# Designing a minibinder for a Lin0512 family protein

The target is a Lin0512 family protein from Bacillota.

Target sequence: MEAVLIKRFIVEFGYGVDLHGQDVNKAAQKAVKDAISHSCLCGLTEILGVDLNEIVVEATVAVSRPEEIEEEGIKAVLPIGEKYVKAIKGGMRVAGIKEPEFGDKDDTIEVAVACITVNIK

Starting binder: SNTNIARVTFSDGTVDEFKVKKGEWNIFHPIDPKTRTARVLLRHKDTDEAVRYKKKLKPGVKILSVEILPD

Predicted complex (target, then binder):
């Protein structure tokens, strides 16, 4: 077994919106994408010389129904590193306009929040 | 003491233990990993400290629980 201390390098926050309010995964994935857009993660390997095996990414997403979050969908948005995901209850649901032509069953908007922590050895 | 014990319990009945800083920890691990490598991330609630645990597994073995216990 191997247990090692790791150091926090970057913390980024983001939010994501699903206008039809029915898929917390879409909102959460957009929140993660928003968070990572604030930093150049590719620079860790190419400019700073950090080994890809030394990068640990910790993703926390806050949504109205955290039990519906699919971990692999969140990991797929993260470009590099050893990835960890946790879903918690949070974010916002707000009123929207129901659009039957788009198949809306509900007139609420899901707003997800993401916190991405990038750690190195 | 200034430490707690992190305990990882596996489906084959084996247990790994290691010392960590005393306090409360957020625990991250895959619910149903598709790899033969167990991975756990521990984030201390009061400091910036984080610990990454990794272990190679026999086929079919998975994590049952991760606990932070008194030392």
């Amino acid at each position: 077994m191997e247990a090692v201390l790791i150091k926090r390098f970057i913390v980024e926050f983001g939010y994501g919106v699903d206008l039809h309010g029915q898929d917390v995964n879409k909102a959460a994935q957009k929140a993660v994408k928003d968070a990572i857009s604030h930093s150049c993660l590719c620079g860790l390997t190419e400019i700073l010389g950090v080994d890809l095996n030394e990068i640990v990414v910790e993703a926390t997403v806050a949504v109205s129904r955290p039990e519906e979050i699919e971990e692999e969908g969140i990991k797929a948005v993260l470009p590099i590193g050893e990835k960890y995901v946790k879903a918690i209850k949070g974010g916002m649901r707000v009123a929207g306009i129901k659009e039957p032509e788009f198949g809306d069953k509900d007139d609420t908007i899901e707003v997800a929040v993401a916190c991405i922590t990038v750690n190195i050895k | 003491s200034n430490t707690n014990i992190a305990r990882v319990t596996f489906s084959d009945g084996t247990v790994d233990e290691f010392k960590v800083k005393k306090g409360e920890w957020n625990i991250f691990h895959p619910i149903d990993p598709k790899t033969r490598t167990a991975r756990v991330l521990l984030r201390h609630k009061d400091t910036d400290e984080a610990v990454r645990y990794k272990k190679k597994l026999k086929p079919g073995v998975k994590i049952l629980s991760v606990e932070i216990l008194p030392d």

Nothing here was measured: every structure and every outcome is a computed prediction.

## The pairing strand and its neighbours

Does K54R make the binder hold the target more tightly or more loosely? Binder K54, in the fifth strand, makes a backbone hydrogen bond and a salt bridge with target E2. The predicted binding is far tighter, and this variant becomes the working design. R54 keeps both links and adds a salt bridge to target E82, probably because arginine's broad charged tip can serve two carboxylates. Elsewhere, binder D48 gains a backbone hydrogen bond to target R8.

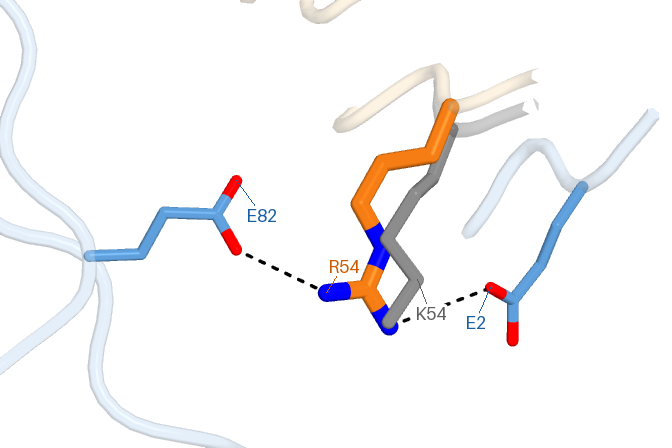
K54R beside target E2 and E82, with the old side chain gray, the new one orange and target residues blue. Each close-up shows one of several predicted models, with close polar atoms joined by dashes; the text goes by what most predictions agree on, which may be fewer bonds.

Suppose L41R+D48P is introduced: what happens to binding? Binder L41 rests against target V56, E58 and Y84, while D48, in a loop, bonds to the backbone of target R8 and pairs with K7. Binding is predicted to weaken greatly, and no reliable complex emerges. Arginine brings charge into a largely nonpolar patch, and proline lacks both aspartate's charge and a backbone NH, so either could be responsible.

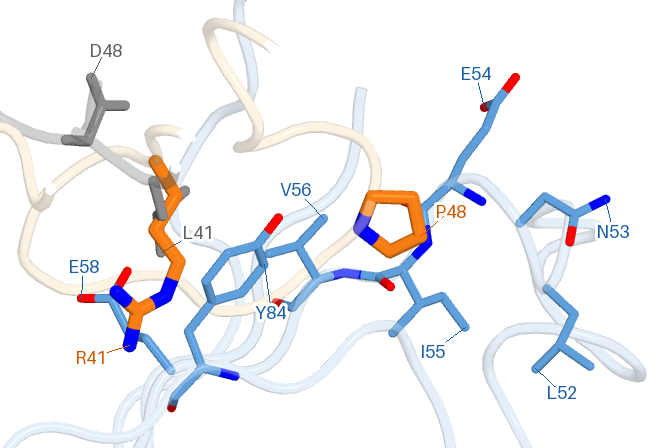
L41R+D48P overlaid on the earlier pose, near target V56, E58 and Y84.

How does P30R affect complex formation? Binder P30, in the third strand, only grazes target E71. The complex is predicted to be strongly disfavoured, with no dependable binding mode. The lost contact is too slight to explain this, though a long positive side chain may sit poorly near target K75 and K83.

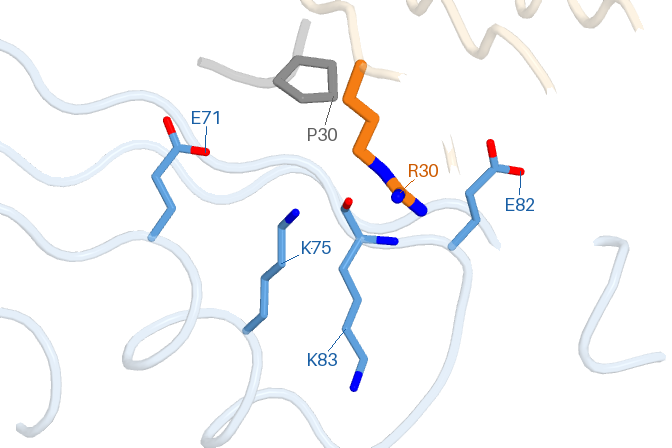
P30R with target E71, K75, E82 and K83.

Is A50G+R52M harmful to binding? Binder A50 lies against target I6 and bonds to its backbone; R52 bonds to the backbones of target V4 and N53 and forms a salt bridge with E82. The pair is predicted to be very harmful, leaving the binder's position uncertain. Glycine may loosen the pairing strand, and methionine cannot make a salt bridge, but their effects cannot be separated.

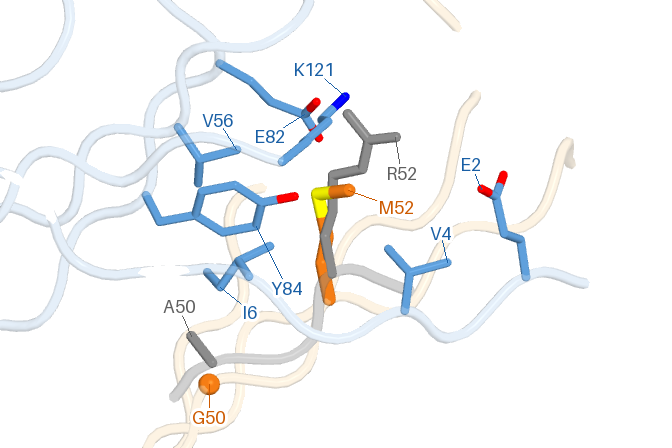
A50G+R52M among target V4, I6 and E82.

Would K55Y tighten or loosen the binder's hold? Binder K55 leans on target M1 at the end of the paired strands. The predicted hold is much looser, and the binder finds no convincing placement. A rigid ring may fit here less easily than a flexible lysine, although this one contact hardly explains so large a loss.

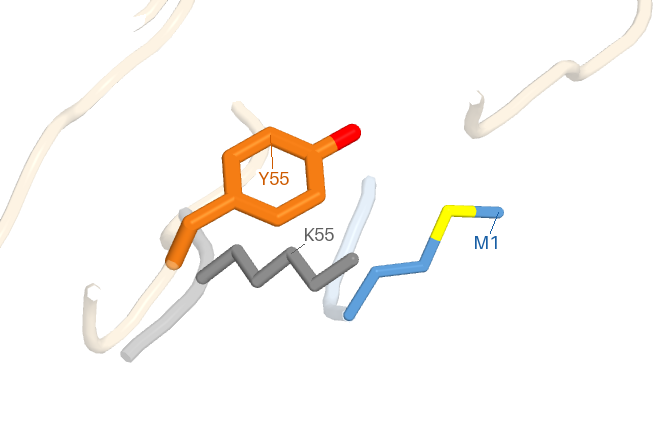
K55Y overlaid on the earlier pose, beside target M1.

## Around target K86, I6 and E71

What if binder I27, which just brushes target K86, is changed by I27L? Binding would probably weaken. L27 brushes K86 in the same way, and binder N26 even gains a hydrogen bond to that lysine, so the contacts do not account for the result. Isoleucine's greater preference for strands may matter.

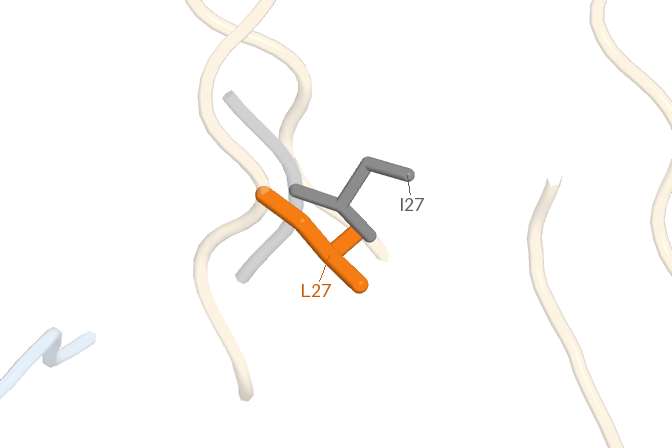
I27L, with no target residue near enough to be drawn.

What does A50V+R52V do to complex formation? Binder A50 and R52 pair with the backbones of target I6 and V4, and R52 also reaches E82. The prediction goes heavily against the complex, with no trustworthy arrangement of the chains. Valine generally suits strands, but it may crowd target I6 from position 50, and at 52 it offers neither reach nor charge.

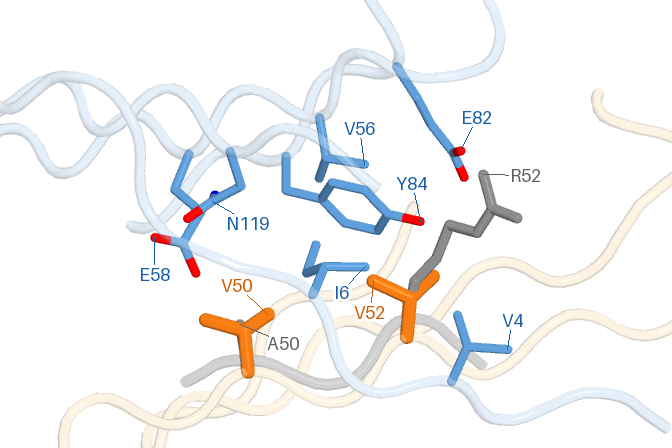
A50V+R52V near target V4, I6, V56 and E82.

Does I31L+V40T damage binding? Binder I31 has only a glancing contact with target E71, as V40 does with target Y84. Severe damage is predicted, and the complex is no longer well defined. Such light contacts explain little; one or both edits may instead disturb the binder's own sheet.

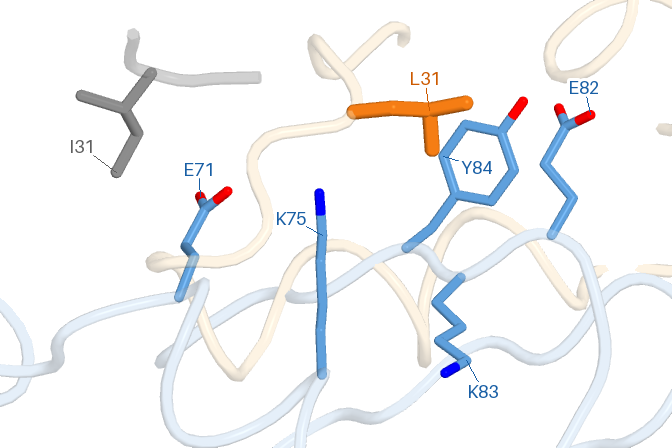
I31L from this variant, overlaid on the earlier pose near target E71, K83 and Y84.

## The patch around target E82

Is binding tighter or looser with I31L+R54E? Binder I31 skims target E71, and R54 forms salt bridges with target E2 and E82. The modelled binding is looser. L31 has no lasting target contact, while E54 keeps the backbone bond but places negative charge beside both glutamates. Repulsion is a likely cause, consistent with the gain from K54R, though I31L may contribute.

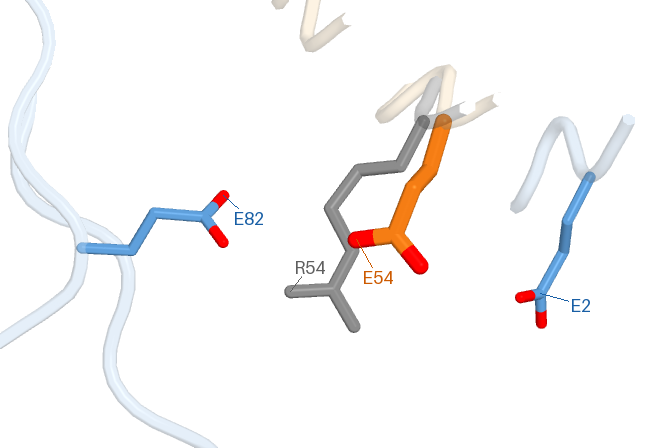
R54E from this variant, beside target E2 and E82.

Suppose R52Q is made alone, replacing the binder arginine that pairs with target E82 and bonds to the backbones of V4 and N53. What follows? Binding is expected to weaken. Q52 keeps the V4 bond and forms hydrogen bonds with target E82, Y84 and K121, but its salt bridge is gone, as is the one between binder R54 and target E2. Neutral hydrogen bonds seem an incomplete substitute for arginine.

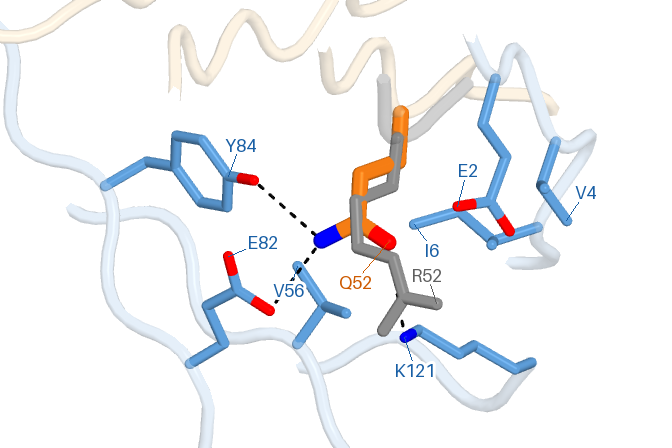
R52Q among target V4, E82, Y84 and K121.

How does the complex fare with R39H? Binder R39, in the fourth strand, forms a salt bridge with target E82 and lies against Y84. Complex formation is predicted to be strongly disfavoured. H39 still touches both, but the salt bridge becomes a hydrogen bond, and binder D48 loses its backbone bond to target R8. A short, mostly neutral histidine probably anchors E82 less well.

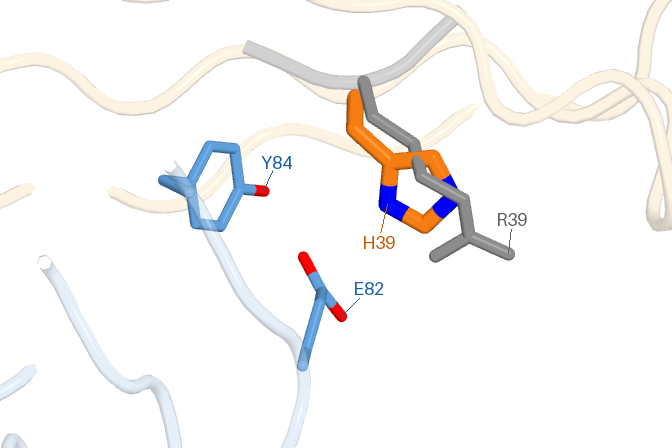
R39H beside target E82 and Y84.

Is D16H+L41A detrimental? Binder D16 touches target M1, and L41 covers target V56, E58 and Y84. It is predicted to be highly detrimental, and no credible docking results. Alanine would leave a gap where leucine sits, a plausible cause, but neither edit is tested alone.

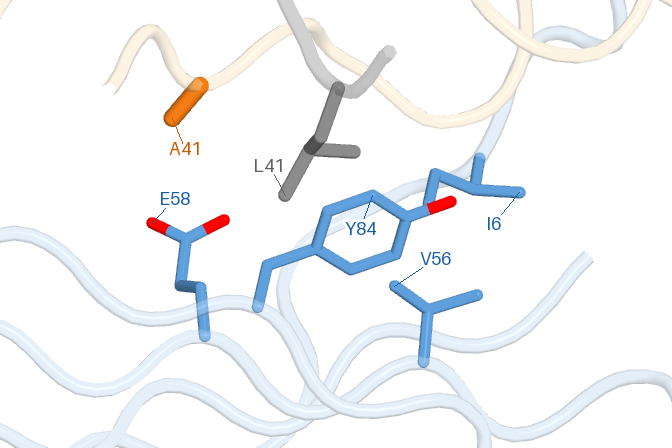
L41A from this variant, overlaid on the earlier pose near target I6, V56, E58 and Y84.

Does R52Y bind more tightly or more loosely than the working design, where binder R52 links to target V4, N53 and E82? More loosely, according to the prediction. Y52 keeps the V4 backbone bond, settles against target I6 and V56, and forms hydrogen bonds with E82 and K121. However, neither position 52 nor binder R54 now has a salt bridge to E82, and the extra packing apparently does not compensate.

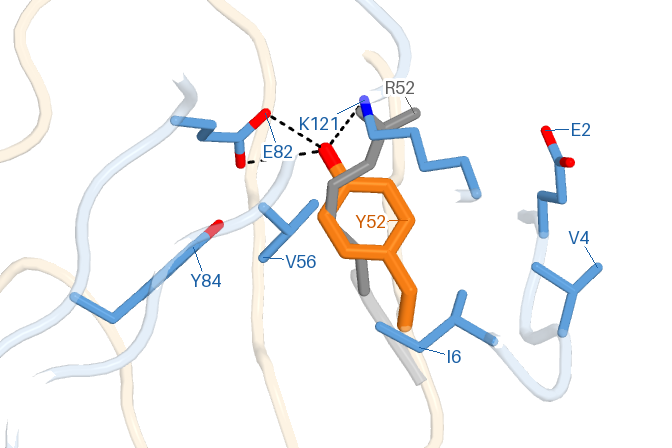
R52Y among target I6, V56, E82 and K121.

What would happen with R52K, which keeps the positive charge that binder R52 presents to target E82? Predicted binding falls sharply, and the chains adopt no reliable arrangement. Charge alone is evidently insufficient, so arginine's reach and its flat, multiply bonding tip may be what counts. Why lysine fares worse than glutamine or tyrosine is unclear.

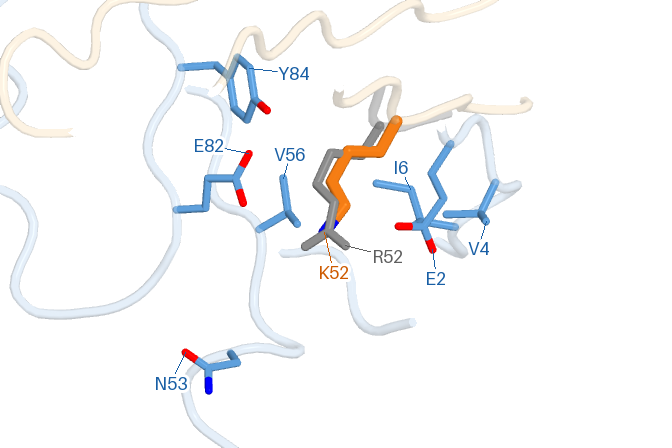
R52K with target V4, N53 and E82.

## The flanks of the interface

Is complex formation helped or hindered by E17A+R43H? Binder E17 scarcely meets target M1; R43 forms a salt bridge with target E58 and a hydrogen bond with N119, close to the like-charged R8. It is predicted to be greatly hindered, with the binder's placement unresolved. Histidine could ease the repulsion but may be too short to keep either link, and E17A may share the blame.

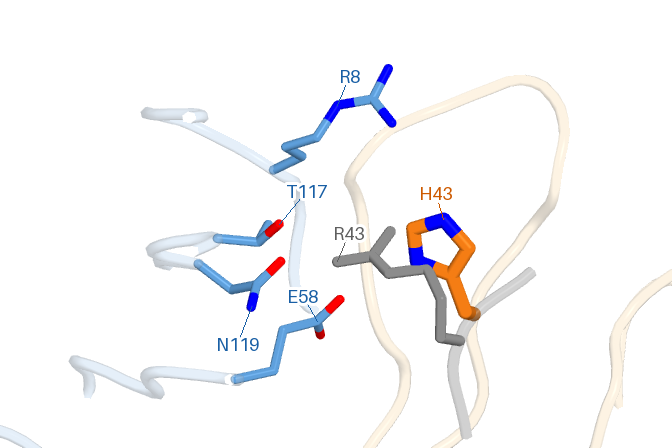
R43H from this variant, overlaid on the earlier pose near target R8, E58 and N119.

Is P30Q+K56P bad for binding? Binder P30 grazes target E71, and K56 has no persistent contact with the target. No, the pair is predicted to help, and it joins K54R in the working design. Q30 bonds to the backbone of target K83 and rests on Y84, while P56 stays clear of the target. Binder R52 now packs against target V4, I6 and V56, though F28 and R39 lose some packing. A neutral amide may suit this lysine-flanked site better than arginine does, but proline could also help by stiffening the binder, so neither edit can take sole credit.

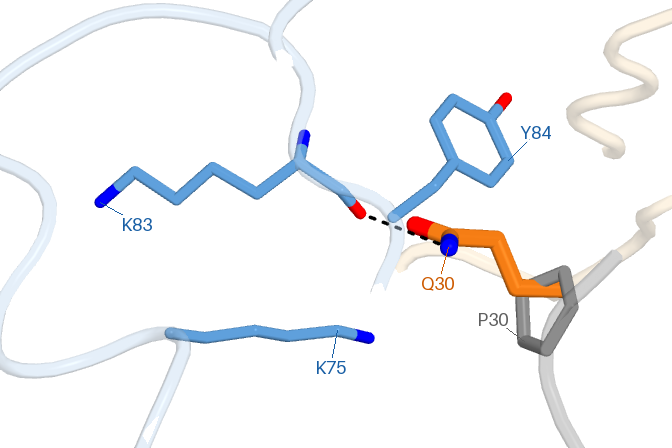
P30Q near target K75, K83 and Y84, with the old binder overlaid on the new pose.

Does D16E+F18M give a tighter or a looser complex? In the binder's second strand, D16 touches target M1, and F18 lies against both M1 and A3. The computed binding is looser. E16 makes no sustained contact, M18 only skims target A3, and binder R52 loses a salt bridge to target E2. The pair probably leaves the start of the target chain less well covered.

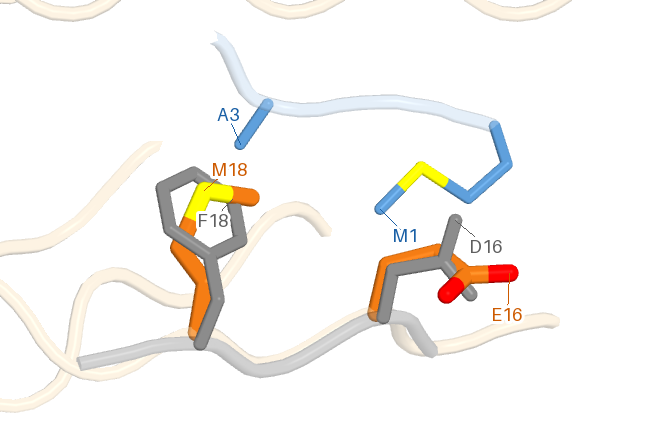
D16E+F18M beside target M1 and A3.

Suppose D48S+A50I is introduced: how does binding respond? Binder D48 and A50 each touch a target residue and bond to its backbone, R8 and I6 respectively. Binding would likely weaken a great deal, and no well-defined complex appears. Isoleucine may be too bulky against I6, and serine removes a negative charge near target K7 and R8. Alanine looks well suited to position 50, although it is never changed alone.

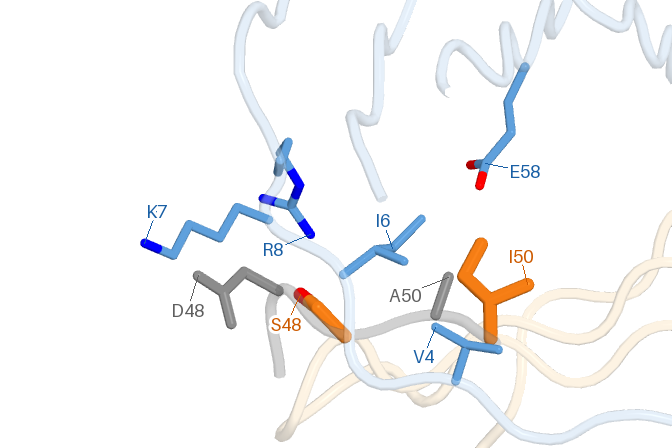
D48S+A50I near target I6, K7 and R8.

## What the target wants

The best design carries P30Q+K54R+K56P and is predicted to bind far better than the starting binder.

Final binder: SNTNIARVTFSDGTVDEFKVKKGEWNIFHQIDPKTRTARVLLRHKDTDEAVRYRKPLKPGVKILSVEILPD

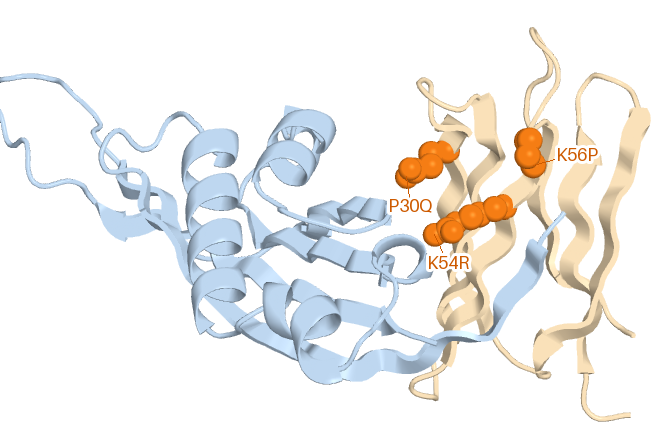
The final complex, with the target pale blue, the binder pale orange and the changed side chains as orange spheres.

The predictions favour a binder that extends the target's sheet, with backbone bonds from binder positions 48, 50, 52 and 54 to target R8, I6, V4 and E2. Around this pairing they favour arginines facing acidic residues. In the final model, binder R39 and R54 pair with target E82, R52 with target E2 and E54, and R43 with target E58. The evidence is clearest at 39, 52 and 54, where single edits isolate the effect.

Edits made in pairs suggest, less firmly, keeping binder L41 against target V56 and Y84, a small A50 against I6, D48 beside R8, and D16 and F18 over M1. They also support a neutral Q30 reaching the backbone of target K83, together with P56.

The predictions argue against negative charge at binder position 54, arginine at 30, tyrosine at 55 and histidine at 39. They also discourage seemingly mild swaps such as R52K and I27L, since similar chemistry does not ensure a similar fit.